# Mutating a minibinder against the ribonuclease E inhibitor RraB

The target is the ribonuclease E inhibitor RraB from a Chloroflexota bacterium, and the sequence used may cover just one domain. Its binding site consists mostly of β-strands, with adjoining loops and a little of a helix, and mixes aromatic, aliphatic and charged side chains.

Target sequence: MRAEASSNAKALRRRGWIKRRCAIWPKPVGPLLPTEIINYLYVPDEARGRRAASELLEAGYRVEVRPAATRPSWLTLAKIDMVPRSDNITMIRQRFEALASQLGGEYDGWEAAVTN

Starting minibinder, 82 residues: QVEYLFDKTEKATLAAVKKAIKRALGEPHEGVKELAEELSKSEDPAIKRVVTRLIERFPESGDDETFSQQLRKAIFSLAKNQ

All structures and binding effects described here are computed, and none has been measured.

In the starting design, the binder's first strand pairs with the target's backbone at Ala112 and Val114, and the loop that follows meets target Arg93, Trp110 and Glu111. The binder's third helix lies across the strands, from target Asp108 to the loop at Ala68 to Thr70. Each variant is compared with the baseline, meaning the best design so far.

## E56Y

What happens when binder Glu56, in the third helix, becomes tyrosine? The variant ranks far lower than the starting design. Glu56 hydrogen-bonds to the side chains of target Tyr42 and Thr70 and to the backbone of Ala69 and Thr70. With tyrosine, no reliable binding arrangement emerges, plausibly because a bulky ring with one hydroxyl cannot reproduce the carboxylate's network.

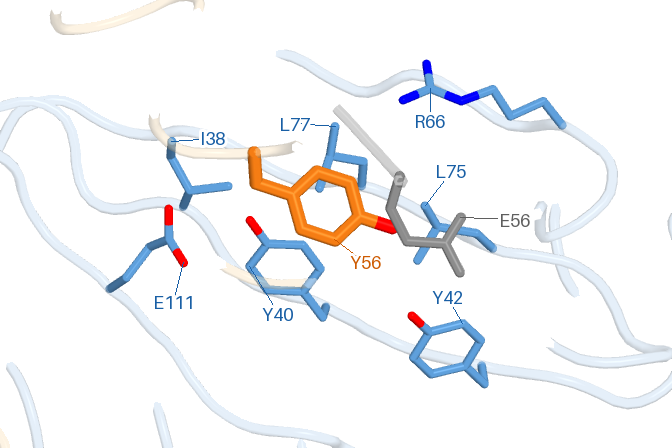
E56Y is laid onto the baseline pose near target Tyr40, Tyr42, Arg66 and Leu75, with the old side chain gray, the new one orange and target residues blue. Each close-up shows one of several predicted models, with close polar atoms joined by dashes; the description keeps to bonds found in a majority of the models.

## I55E

How does glutamate fare in place of binder Ile55? It is predicted to be deleterious. Ile55 rests against target Thr70, whereas the variant cannot be placed with confidence. A charge may be costly at this contact, particularly next to the binder's own Glu56.

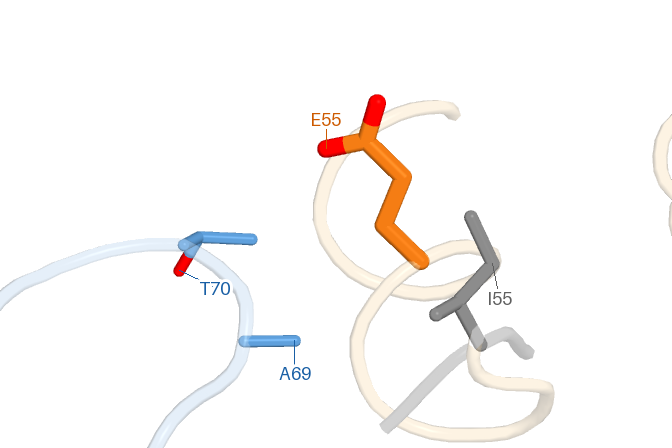
I55E is shown beside target Ala69 and Thr70.

## R53Y and N81E

What follows from pairing R53Y with N81E? The modelled interaction gets much weaker. Binder Arg53 lies against target Tyr40, forms a salt bridge with Glu111 and hydrogen-bonds to the backbone of Asp108 and Trp110. Binder Asn81, in the fourth helix, has no lasting contact. The variant yields no dependable pose, and although Arg53 is the interface residue, the two effects cannot be separated.

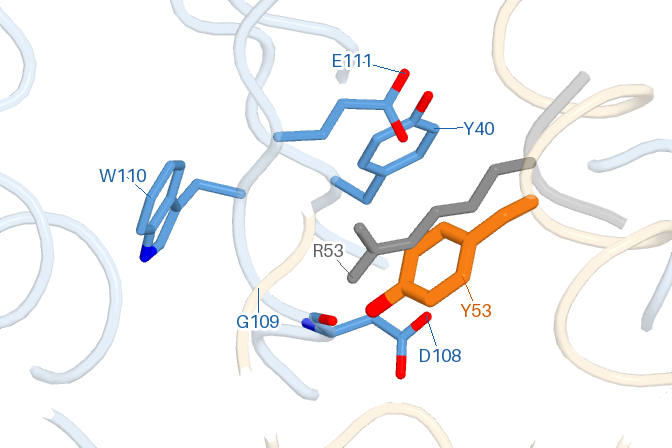
R53Y is overlaid on the baseline pose with target Tyr40 and Asp108 to Glu111.

## E56L

What does leucine do at binder position 56? This variant is predicted to bind far more weakly. Leucine could in principle pack against target Tyr42, Ala68 and Leu75 as glutamate does, but its side chain makes no hydrogen bonds. The complex becomes uncertain, suggesting that nonpolar contact is not enough here.

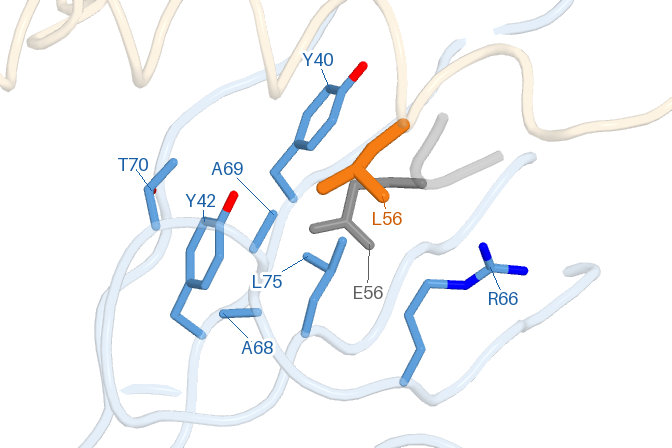
E56L appears among target Tyr42, Arg66, Ala68 to Thr70 and Leu75.

## N81F

Does replacing binder Asn81 with phenylalanine matter? The mutation is predicted to be neutral, and the starting design remains the baseline. Neither side chain touches the target consistently, so the added ring apparently finds no partner.

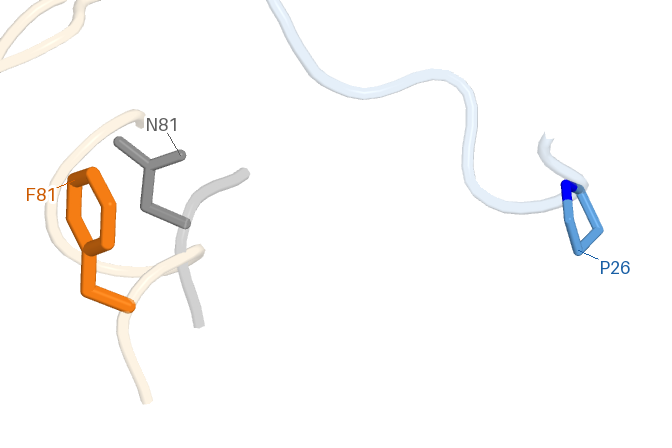
N81F is shown with target Pro26.

## R53S

What if binder Arg53 shrinks to serine? The variant ranks about the same and is not kept. Serine still touches target Tyr40 but gives up arginine's salt bridge and backbone hydrogen bonds. The binder shifts, and its Arg49 trades a salt bridge with target Asp108 for contact with Gly109 and a hydrogen bond to the Trp110 backbone. This neighbouring arginine may be covering for the missing one.

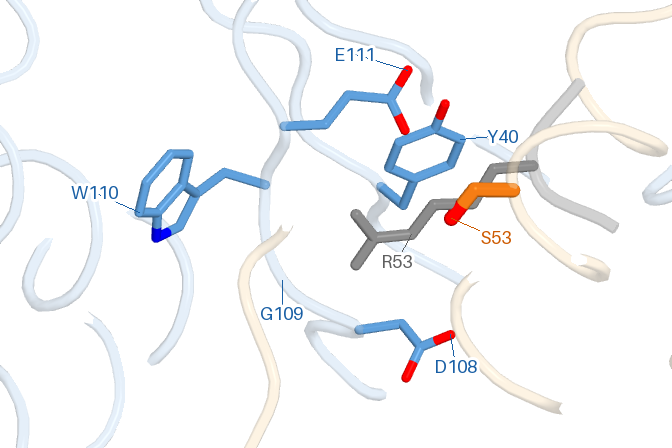
R53S is drawn with target Tyr40 and Asp108 to Glu111.

## L5I and N81Q

How do the conservative mutations L5I and N81Q perform together? The variant ranks far higher and becomes the baseline, carrying both forward. In the binder's first strand, Leu5 touches target Trp25, Pro26, Pro84, Trp110 and Val114. Ile5 instead sits against target Pro31 and Val114, keeping the backbone pairing with Ala112. Binder Asp7 loses its backbone bond to target Trp110, and binder Gln81, like asparagine, makes no steady contact.

These contacts do not readily explain so large a gain. Isoleucine's β-branched side chain suits strands and might steady the pairing, but neither mutation is tested alone.

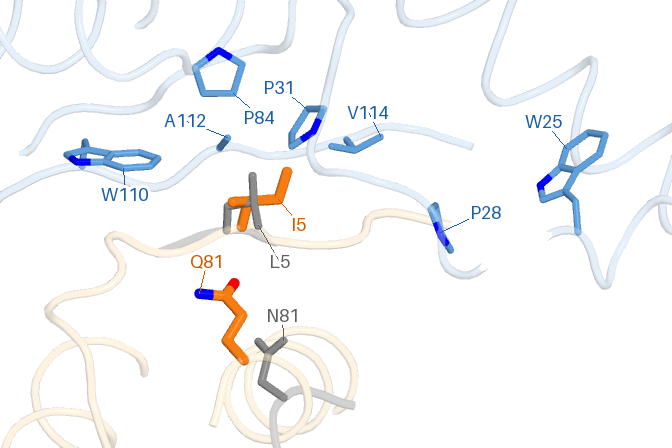
L5I and N81Q are shown with target residues including Trp25, Pro31, Trp110 and Val114.

## I55A

What is the effect of trimming binder Ile55 to alanine? The modelled interaction is essentially unchanged, and Ile55 stays. Alanine only grazes target Ala69 and Thr70, so isoleucine's packing on Thr70 seems to contribute little. The I55E penalty therefore probably comes from what glutamate introduces.

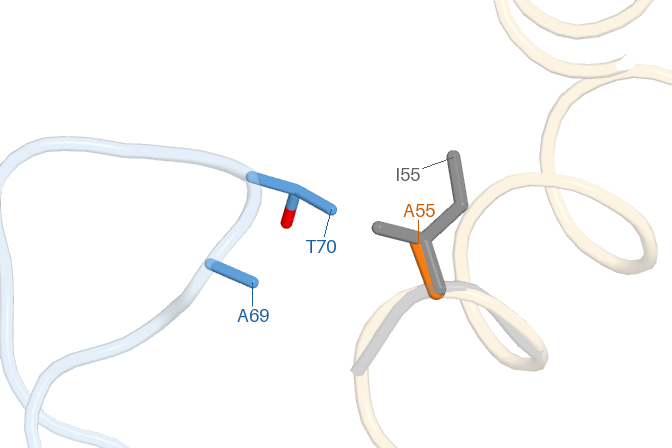
I55A appears next to target Ala69 and Thr70.

## R53M and E56M

What happens with methionine at both binder positions 53 and 56? The pair is predicted to be strongly deleterious. In this baseline, Arg53 forms salt bridges with target Asp108 and Glu111, while Glu56 bonds to target Tyr42 and the Thr70 loop. Methionine offers length without those polar groups, and no trustworthy pose results. The loss of Glu56 could suffice, judging from its single mutations.

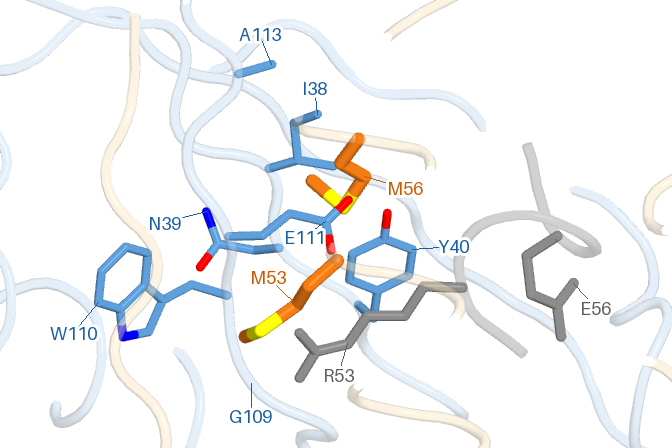
E56M and R53M are laid onto the baseline pose near target Ile38, Tyr40, Trp110 and Glu111.

## I55Y and R57L

How does the third helix respond to I55Y with R57L? The variant ranks far below the baseline. Tyrosine puts a large ring where binder Ile55 meets target Thr70. Leucine replaces binder Arg57, which lies on target Ile38, Tyr40 and Leu77, hydrogen-bonds to Tyr40 and pairs with Glu111. The variant's placement is uncertain, and this result alone cannot say which mutation is responsible.

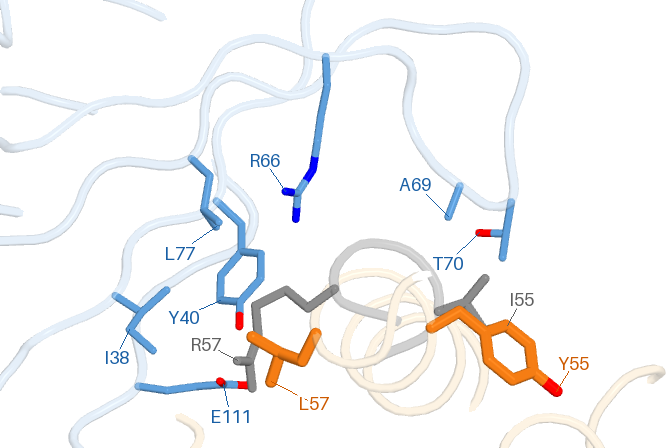
R57L and I55Y are drawn with target Ile38, Tyr40, Thr70, Leu77 and Glu111.

## R49Y and E60W

What comes of exchanging two charges for aromatics, through R49Y and E60W? Binding is predicted to be much weaker. Binder Arg49 forms a salt bridge with target Asp108, which tyrosine hardly reaches. Binder Glu60, in a loop, pairs with target Lys79 while lying near the like-charged Glu64, whereas tryptophan leans on target Ala69.

The pose moves, adding contacts at binder Tyr4 and Asp7 but costing binder Glu56 its bond to target Tyr42 and binder Arg57 its bond to target Tyr40. The polar losses may outweigh the gains, though neither mutation can be singled out.

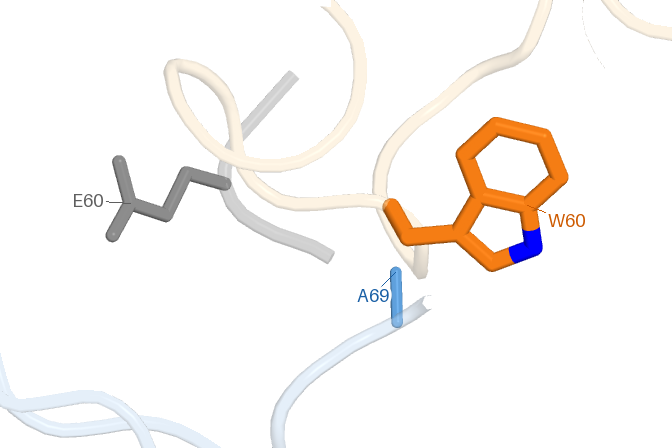
E60W is shown by target Ala69, with the old binder laid onto the new pose.

## R57M

How does methionine compare with binder Arg57? It ranks far lower. Methionine keeps the packing on target Ile38, Tyr40 and Leu77 and adds Lys79, but lacks arginine's polar bonds. The binder also shifts, and its Arg53 loses the salt bridge to target Glu111. That wider rearrangement may matter more than the local change.

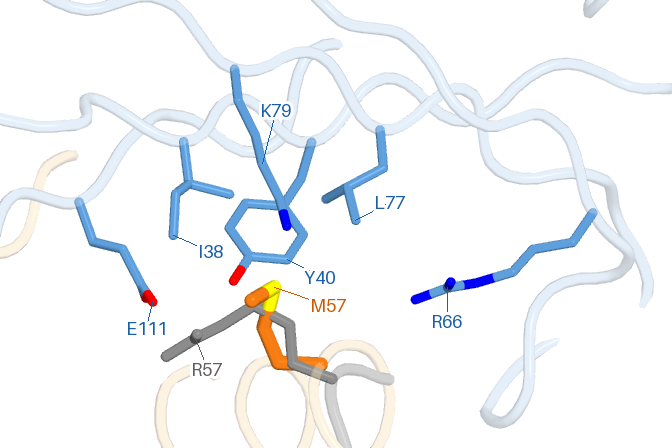
R57M is seen with target Ile38, Tyr40, Leu77, Lys79 and Glu111, with the old binder laid onto the new pose.

## D7S and R57N

What do the small polar replacements D7S and R57N bring? Together they make the modelled interaction far weaker. Binder Asp7, in the loop after the first strand, forms a salt bridge with target Arg93. Serine forfeits it, although it bonds to the target's Trp110 backbone. Binder Asn57 touches target Ile38 and Tyr40 but no longer Leu77 or Glu111, and in the altered pose binder Arg53 loses its salt bridge to target Asp108. Either mutation could contribute.

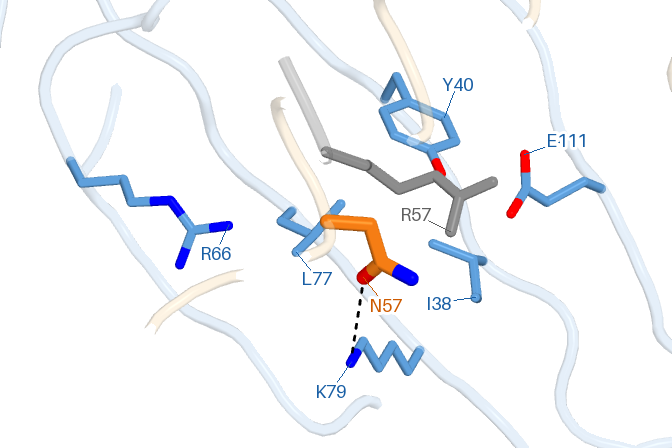
R57N appears with target Ile38, Tyr40, Leu77 and Glu111.

## D7R and E60L

Where does D7R combined with E60L rank? It falls far below the baseline. The binder's salt bridges to target Arg93 and Lys79 both disappear, and neither new side chain holds a contact. Arginine at position 7 may also be repelled by target Arg93. As the binder moves, its Gln1 and Tyr4 lose touch with target Asn116 and Ala113, respectively. Each mutation's share is unknown.

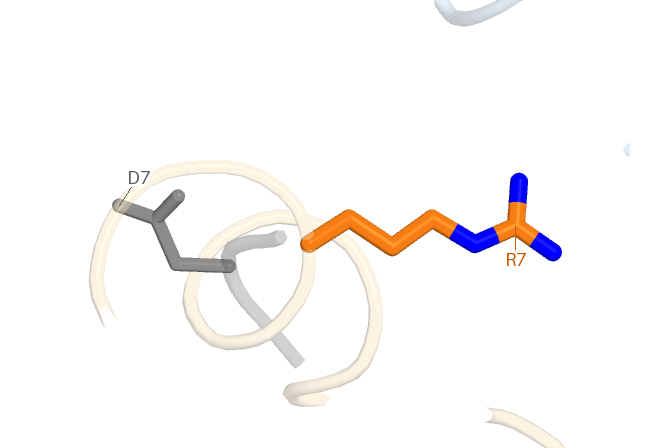
D7R is shown with the old binder laid onto the new pose and no target residue close enough to draw.

## R57H

What about histidine at binder position 57? It is predicted to be highly deleterious. The pose changes, and the ring only brushes target Ile38, Tyr40, Arg66, Leu77 and Lys79. Histidine seems to surrender arginine's polar bonds without providing close packing in return.

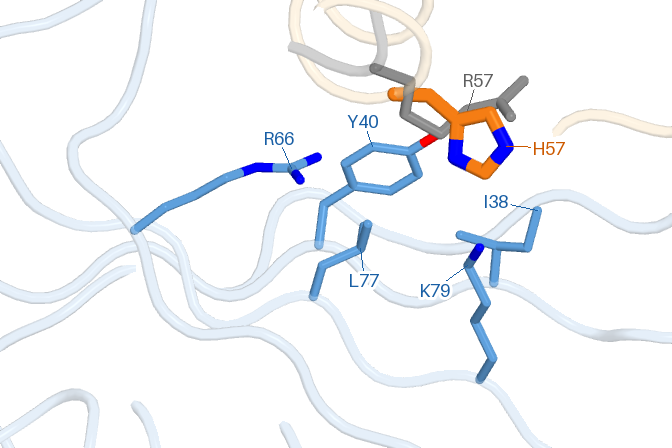
R57H is drawn among target Ile38, Tyr40, Arg66, Leu77 and Lys79, with the old binder laid onto the new pose.

## R57L

What does R57L do on its own? The variant is predicted to bind more tightly and becomes the baseline. Binder Leu57 settles against target Ile38 and Leu77 without shifting the pose, so arginine's bonds to target Tyr40 and Glu111 appear dispensable. A compact, branched side chain probably suits this aliphatic patch. Since methionine ranks far lower, shape seems to count as well as hydrophobicity.

The result also implicates I55Y in the earlier double mutation, at least when Leu57 is present.

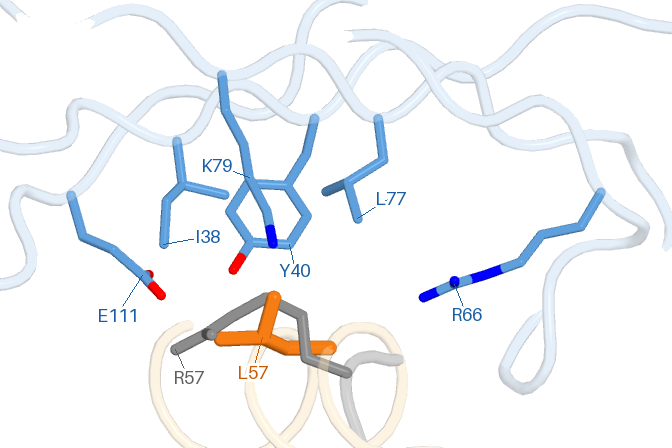
R57L is shown with target Ile38, Tyr40, Leu77 and Glu111.

## D7K and E56L

How does this baseline take D7K together with E56L? The variant ranks much lower. Lysine reverses the charge facing target Arg93, and leucine removes the hydrogen bonds to target Tyr42, Ala69 and Thr70. No convincing pose is found. E56L has the same effect alone in the starting design, so little can be concluded about D7K.

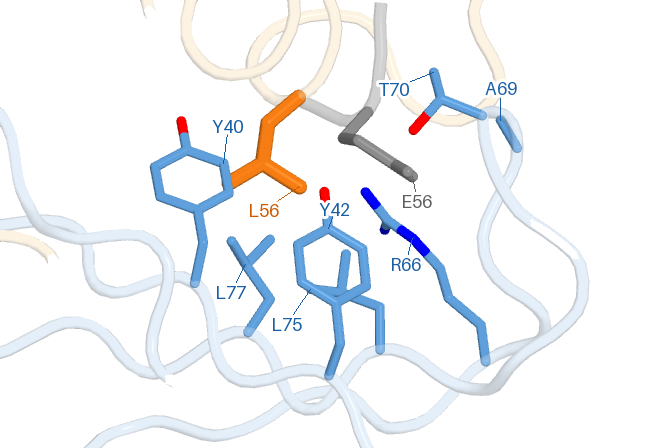
E56L is overlaid on the baseline pose near target Tyr42, Ala69, Thr70 and Leu75.

## F6H

What happens when binder Phe6, just after the first strand, becomes histidine? The modelled interaction weakens sharply. Phenylalanine lies against target Glu111, and histidine keeps that contact while adding a hydrogen bond. The pose shifts, however: binder Asp7 gains bonds to the target's Trp110 backbone, while binder Arg53 loses its salt bridge to target Asp108 and its contact with Gly109. The contacts do not clearly explain the size of the drop, and added hydrogen bonds evidently guarantee no gain.

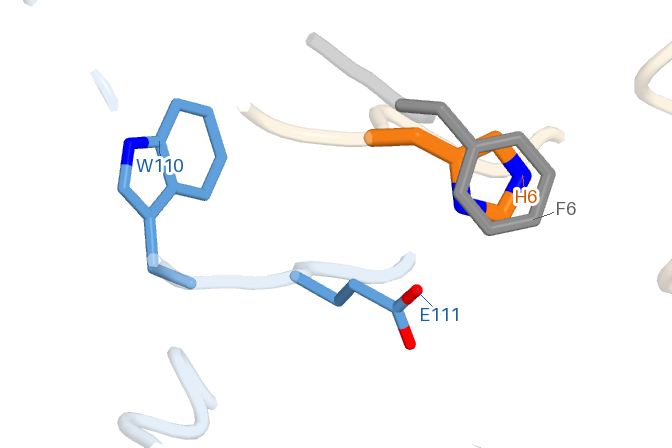
F6H appears beside target Trp110 and Glu111, with the old binder laid onto the new pose.

## The resulting design

The best design overall carries L5I, R57L and N81Q, and it ranks far higher than the starting design, with a confidently predicted interface.

Final sequence: QVEYIFDKTEKATLAAVKKAIKRALGEPHEGVKELAEELSKSEDPAIKRVVTRLIELFPESGDDETFSQQLRKAIFSLAKQQ

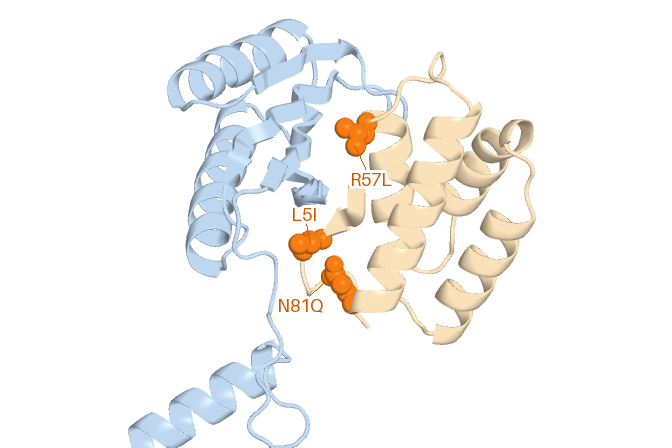
The whole final complex shows the target in pale blue, the binder in pale orange and the side chains changed by L5I, R57L and N81Q as orange spheres.

## What this target wants from a binder

The predictions favor a binder strand paired with target Ala112 and Val114, with isoleucine at position 5, although its gain is seen only alongside Gln81. In the following binder loop, they favor phenylalanine over histidine at 6, and aspartate at 7 facing target Arg93.

On the binder's third helix, the clearest preference is for glutamate at 56, bonded to target Tyr42, Ala69 and Thr70. Position 57 does best with leucine against target Ile38 and Leu77. Binder Arg49 and Glu60 complement target Asp108 and Lys79 and seem worth keeping, though, like Asp7, they are changed only in double mutations. Serine at 53, alanine at 55 and phenylalanine at 81 are predicted to be tolerated.

The predictions argue against aromatic or nonpolar residues at binder position 56, glutamate and probably tyrosine at 55, and methionine or histidine at 57. They favor a binder that keeps its polar anchor on the target's Thr70 loop and covers the nearby aliphatic patch with a closely fitting hydrophobic side chain.